Antibody variants against a Roseovarius response regulator receiver domain protein

The target is a response regulator receiver domain protein from Roseovarius: MALSSVLVVEDDPVICVGLEVALSDAGCQSLKSACSYEDALAAINARSFDYCILDLDLGNSFKGPFPNEPEGRRLLAILQSRGVSTVVYSGILDEQRRIRDLDPSVITIDKTEPAQTVIEALGRFKRSNSALA

The starting antibody Fv, with each chain numbered sequentially, is: VH: QVQLVQSGAEVKKPGASVKVSCKAFGYTFTFRNIHWVRQAPGQGLEWVGWIDPEDGDTNYAQKFQGRVTMTRDTSISTAYMELSRLRSDDTAVYYCARPRFGASPLGAFAYWGQGTMVTVSS VL: DIQMTQSPSSVSASVGDRVTIACRASQSISVILNWYQQRPGKAPQLLIYALSRLASGVPSRFSGSGSGTDFTLTINSLQPEDFATYYCQQGLSKPLTFGGGTKLEIK

Computed backbone of the complex, before any changes:
Amino acid sequence: MALSSVLVVEDDPVICVGLEVALSDAGCQSLKSACSYEDALAAINARSFDYCILDLDLGNSFKGPFPNEPEGRRLLAILQSRGVSTVVYSGILDEQRRIRDLDPSVITIDKTEPAQTVIEALGRFKRSNSALA
Amino acid sequence: QVQLVQSGAEVKKPGASVKVSCKAFGYTFTFRNIHWVRQAPGQGLEWVGWIDPEDGDTNYAQKFQGRVTMTRDTSISTAYMELSRLRSDDTAVYYCARPRFGASPLGAFAYWGQGTMVTVSS
Amino acid sequence: DIQMTQSPSSVSASVGDRVTIACRASQSISVILNWYQQRPGKAPQLLIYALSRLASGVPSRFSGSGSGTDFTLTINSLQPEDFATYYCQQGLSKPLTFGGGTKLEIK
């Protein structure tokens, strides 16, 4: 399974390495990692991505005039508006549930699941597109 | 085959600058970060920083902040490292290196240039 | 900065021997440890990444193990081409740092 261009938004280096290994094993062509929502936004403004793996619980990096607002949901909305096929990979059950309630088509995966589960979810976007040929 | 080919050896006086090039072959240049690592004669390895060739984003070890500039030219698949205000303890072989995979800042350098000896002497 | 300490600084061994090289981090780096081989006059070559995963083309006589702060590179049944200097490297945080190296020499 080959994945063309993937953005990983994650600030935990251990999780990043696990995803990197899984994406490499799956034949990913290009991977960019961002460790904050600010860096992720800069990346999507600078170039195109086909897929994103999005962590909603990046540390205590909420900055700006609205510190309680979850920047991850804002970034998810931007990614969706740009047609980036996004899988949410989060350890926050309430955020996962909230996202599924707002848009049931968003794939959310709990961080107790291994990185391979995330990769399989990305593959579903590719298989769905191929079935229309 | 993935290959990184560096510019030739340089001899510089203290206070000068040096610019080392690293030309990439065999992969899409913008898909992977380029790191720079140096090795003083008879010593171990020291990380200098990285550049993301896609957008030019850089990150430098604090020790080099203010003296190092990393750039790239995507039209010729070449990364550059410039070190200014050279001192004798900057004498080293300077390597460019590419991660095994991804634009990860975390290392695992599977591909290395041949090295560029920079000698700083009075 | 995370300091990486290798021991021993050198070791003498014979072809066919089993050799272990230790690497210790000044703080936990989890599994984000890489190993490199460097022959004289050559660039380093990646042997092992992410603690225990062999790089492409690396023979199975090489293995990595450990956890947290204490890590080991093991070479089973040494071959003549294995006599080189070995470096560990942490990838958890900047600046990325390397151990001081272990020179493996023929006895």

All structures and changes in binding described here are computed predictions, not measurements.

What does the replacement R32Y do in heavy-chain CDR-H1, where the arginine hydrogen-bonds to the backbone of target Q29? In silico, the mutant greatly underperforms the starting design, which remains our reference, the best design so far. The tyrosine cannot be placed reliably, but losing the hydrogen bond may be costly in this setting.

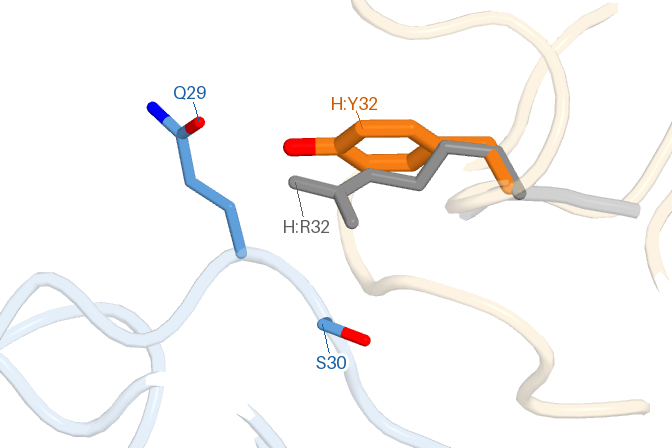
Heavy-chain R32Y near target Q29 and S30, with the old side chain gray, the new one orange and target residues blue. The close-ups each come from a single predicted structure, whose polar contacts are dashed; some don't hold up in repeat predictions, and the text doesn't count them.

Heavy-chain A103, in CDR-H3, pairs backbone to backbone with target L31 and rests against target K32. How does A103Y fare? It underperforms badly in silico and is dropped. No dependable pose emerges; a bulky ring probably lacks room so close to the target's strand.

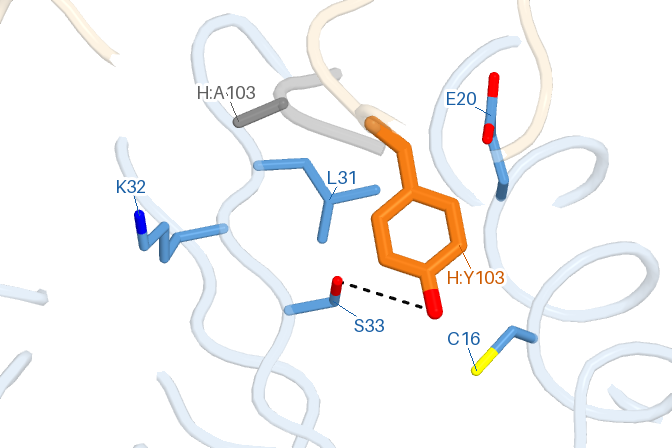
Heavy-chain A103Y near target E20, L31, K32 and S33.

And heavy-chain A103S, at the same alanine beside target L31 and K32? This mutant outperforms the reference in silico and takes its place. Serine keeps the alanine's contacts and adds a hydrogen bond to the backbone of target L31, suggesting that a small hydroxyl group suits the strand's exposed edge.

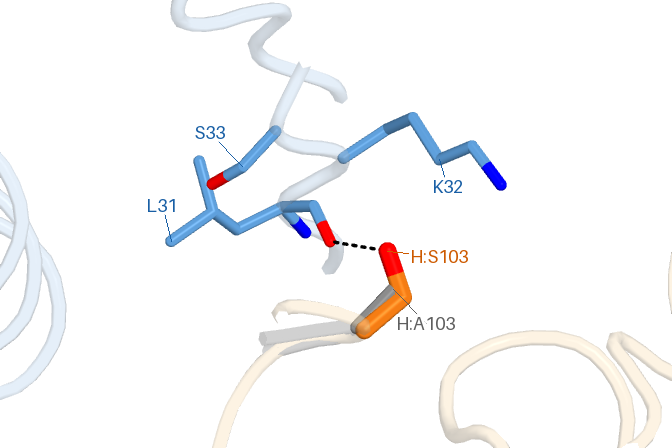
Heavy-chain A103S beside target L31, K32 and S33.

Light-chain V31, in CDR-L1, has no persistent contact with the target. What comes of V31I? Predicted binding is about the same, so valine stays. Isoleucine makes no lasting contact either, and its extra carbon presumably has nothing to press against.

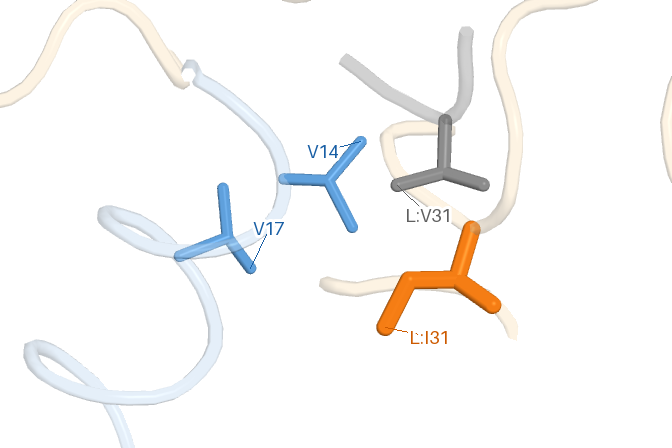
Light-chain V31I with target V14 and V17.

What about heavy-chain L106T, where the CDR-H3 leucine lies against V17 on a target helix? The mutant outperforms in silico, and T106 joins S103 in the reference. Threonine still meets V17, but contacts shift elsewhere. Heavy-chain F31 reaches target R47, and heavy-chain E54 trades packing on R47 for a salt bridge to target K32. Heavy-chain R32 loses its bond to target Q29, and heavy-chain S103 its backbone pairing with target L31. The smaller side chain may let the loops settle differently.

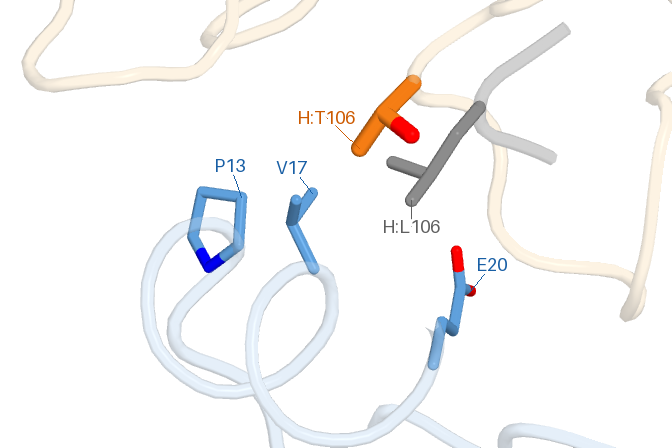
Heavy-chain L106T near target P13, V17 and E20.

With heavy-chain F31 of CDR-H1 now leaning on target R47, what does F31M bring? The computed result is essentially level, and phenylalanine is kept. Flexible methionine touches target S30, L31, K32 and R47, while the backbone of heavy-chain S104 gains a hydrogen bond to target E20. Wider contact need not mean stronger predicted binding.

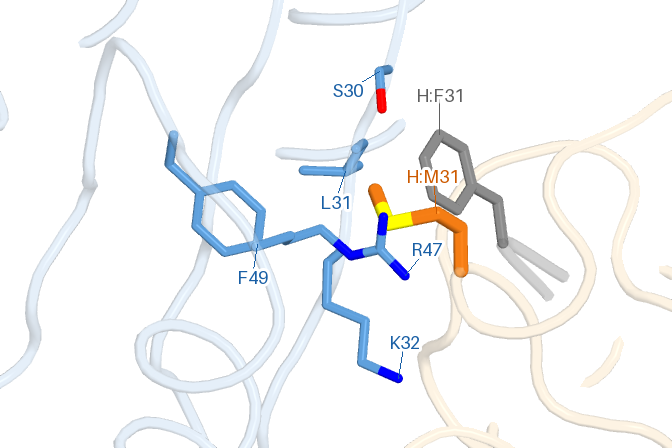
Heavy-chain F31M among target S30, L31, K32 and R47.

Heavy-chain S103 now hydrogen-bonds to the backbone of target S33. Where does S103Y stand? It underperforms by a wide margin in silico, so serine remains. The model gives no trustworthy pose, and crowding against the strand is again a plausible cause.

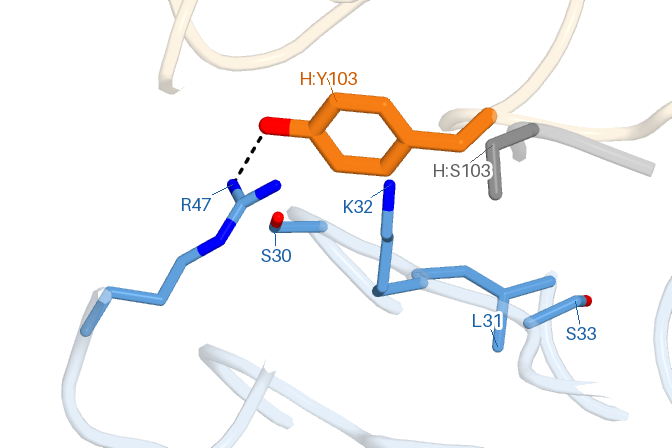
Heavy-chain S103Y beside target L31, K32 and S33.

Heavy-chain F101, in CDR-H3, nestles among the target's helix residues E20, L23 and S24, loop residue C28 and strand residue L31. What follows from F101I? The mutant falls far below the reference in silico and is set aside. Its placement is uncertain, but a short, branched side chain may be unable to fill the ring's space.

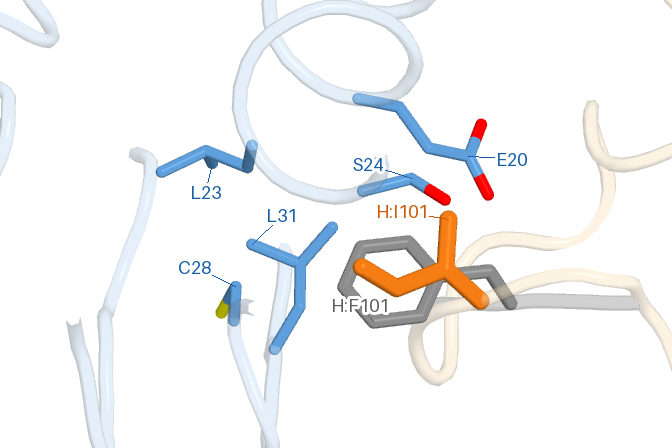
Heavy-chain F101I among target E20, L23, S24, C28 and L31.

How does heavy-chain F101L do in that same niche between helix and strand? It too underperforms heavily in silico, and F101 stays. Leucine retains target E20, S24 and L31 but misses L23 and C28, probably leaving the hollow partly empty. Among other shifts, heavy-chain E54 loses its salt bridges to target K32 and R47, while heavy-chain D55 pairs with K32 and heavy-chain R32 regains its bond to target Q29.

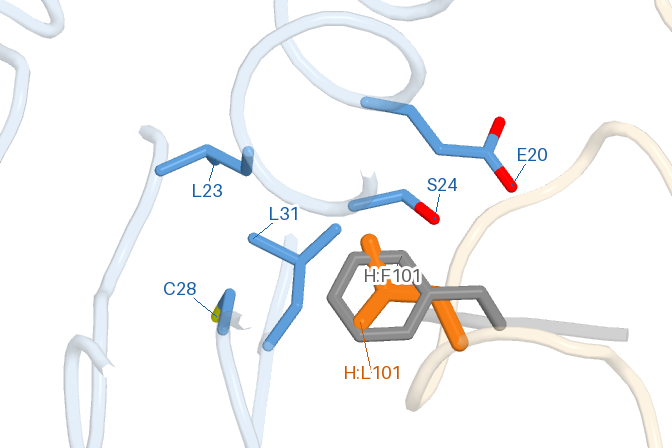
Heavy-chain F101L among target E20, L23, S24, C28 and L31.

In the current reference, heavy-chain R32 only grazes target Q29 and L31. What does R32Y do here? It outperforms in silico and becomes the reference, alongside heavy-chain S103 and T106. Tyrosine merely brushes Q29, so the contacts do not explain the gain. The contrast with the starting design may arise because arginine no longer has a hydrogen bond to give up.

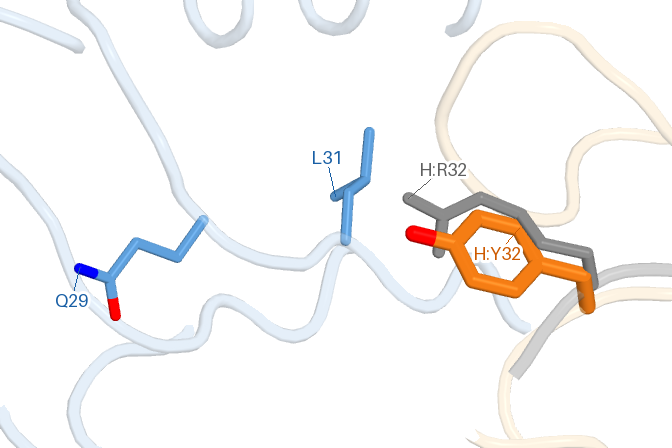
Heavy-chain R32Y near target Q29 and L31.

What if that tyrosine, in faint contact with target Q29, gives way to histidine in heavy-chain Y32H? The two perform about equally in silico, and tyrosine is retained. Histidine has no stable target contact, which suggests that direct contact from this position now contributes little.

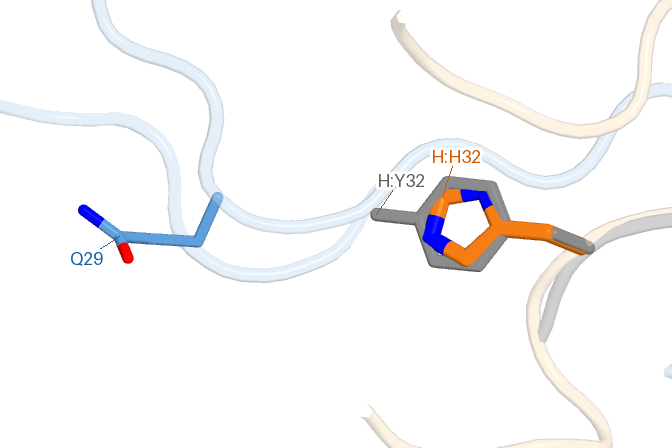
Heavy-chain Y32H with target Q29.

Heavy-chain F101 now touches target S30 as well as E20, L23, S24, C28 and L31. How does F101L compare in this setting? It sharply underperforms in silico, leaving the reference unchanged. Leucine again reaches only target E20, S24 and L31, and light-chain S30 comes away from target V14. Being hydrophobic appears insufficient without the ring's reach.

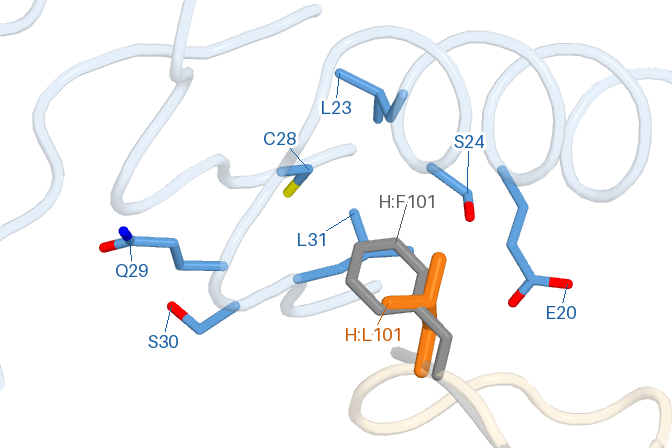
Heavy-chain F101L with target E20, L23, S24, C28, S30 and L31.

Next door in CDR-H3, heavy-chain G102 just skims target L31. What is the effect of G102L? The mutant underperforms severely in silico, so glycine stays. With no reliable structure, we can only infer that leucine crowds the strand, or that the loop needs a backbone shape that glycine adopts more easily.

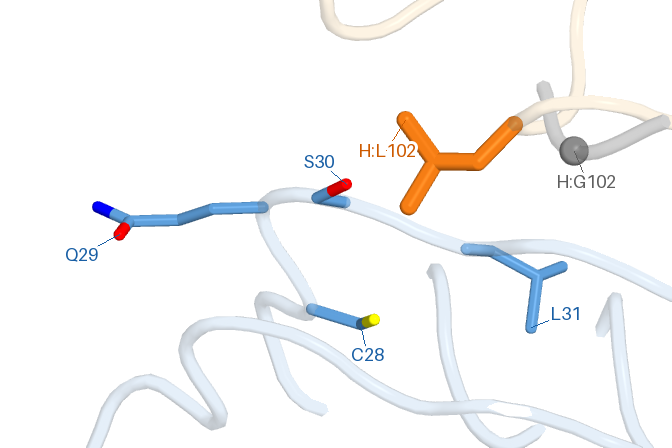
Heavy-chain G102L near target C28, Q29, S30 and L31.

What does heavy-chain F101I do in this reference, where the ring spans from target L23 to S30 and L31? Predicted binding is much poorer, and the replacement is rejected. Like leucine, isoleucine holds target E20, S24 and L31 but gives up L23, C28 and S30, again suggesting an underfilled hollow. Heavy-chain Y32 gains a hydrogen bond to the backbone of target Q29, but heavy-chain E54 loses its bridge to target K32, and light-chain S30 leaves target V14.

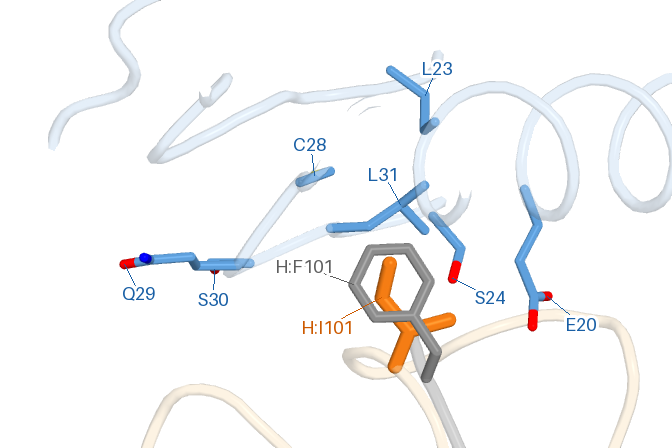
Heavy-chain F101I with target E20, L23, S24, C28, S30 and L31.

And heavy-chain F101H, which exchanges the ring lying against target L23, C28 and L31 for another aromatic ring? This mutant also greatly underperforms in silico and is not kept. Its pose is unresolved; histidine is probably too small and polar for these hydrophobic neighbors.

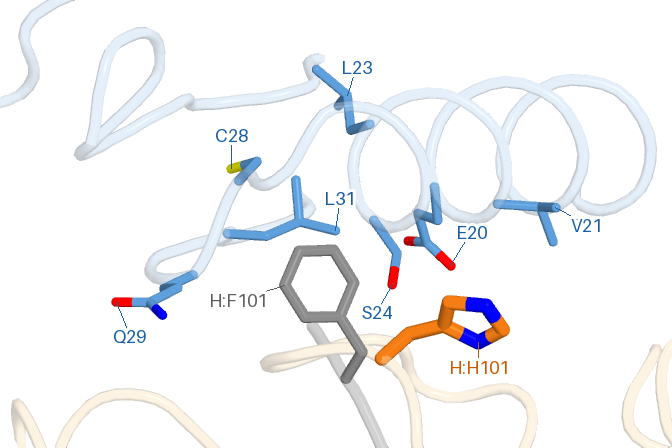
Heavy-chain F101H among target E20, L23, S24, C28 and L31.

What happens with heavy-chain S103T, where the serine bonds to the backbone of target S33? The mutant roughly matches the reference in silico, so serine is retained. Threonine preserves that bond and also packs against target K32. The shared hydroxyl seems to be what counts, with the extra methyl simply tolerated.

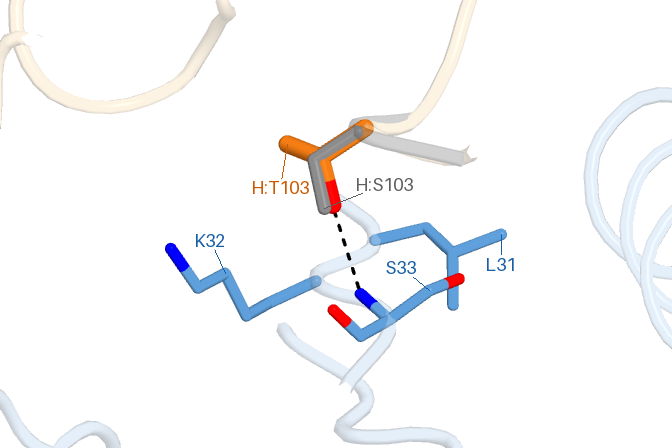
Heavy-chain S103T beside target L31, K32 and S33.

The best design overall carries heavy-chain R32Y+A103S+L106T and far outperforms the start in silico, with a confidently predicted interface. Its sequence is: VH: QVQLVQSGAEVKKPGASVKVSCKAFGYTFTFYNIHWVRQAPGQGLEWVGWIDPEDGDTNYAQKFQGRVTMTRDTSISTAYMELSRLRSDDTAVYYCARPRFGSSPTGAFAYWGQGTMVTVSS VL: DIQMTQSPSSVSASVGDRVTIACRASQSISVILNWYQQRPGKAPQLLIYALSRLASGVPSRFSGSGSGTDFTLTINSLQPEDFATYYCQQGLSKPLTFGGGTKLEIK

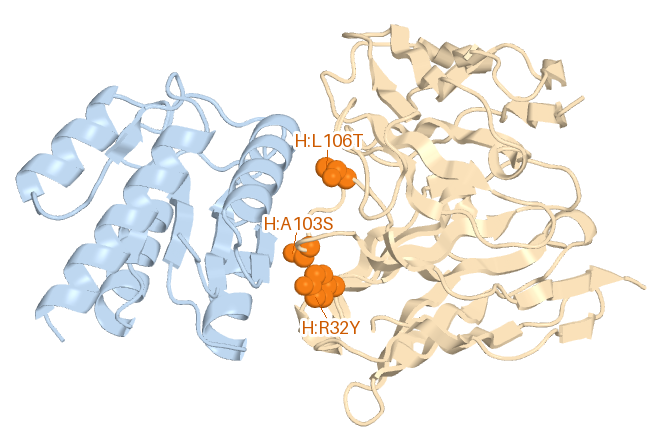
The whole final complex, with the target pale blue, the binder pale orange and side chains that differ from the start as orange spheres.

What, then, does this target want from a binder? The predictions favor a large, nonpolar aromatic ring at heavy-chain 101, with phenylalanine filling the space between the target's helix and strand. Nearby on the heavy chain they favor glycine at 102, serine or threonine at 103 to bond with the strand's backbone, and threonine over leucine at 106, against target V17. At heavy-chain 32, tyrosine is favored once S103 and T106 are present, and histidine then does about as well.

Other modelled contacts surround this core. Heavy-chain F31 packs against target S30 and R47, and methionine serves comparably. Heavy-chain D52 and E54 offer negative charge to the target's K32 and R47 patch, while heavy-chain R100 and S104 hydrogen-bond to target S24 and E20, respectively. Light-chain S30, I32 and L92 cover the hydrophobic target surface of P13, V14 and V17, and light-chain R53 lies on target V21 and pairs with target D25. Apart from heavy-chain F31, these surrounding positions are untested by replacement.

The predictions argue against smaller or more polar side chains at heavy-chain 101, against bulk at heavy-chain 102 and 103, and against assuming that a replacement behaves the same way once other residues have changed.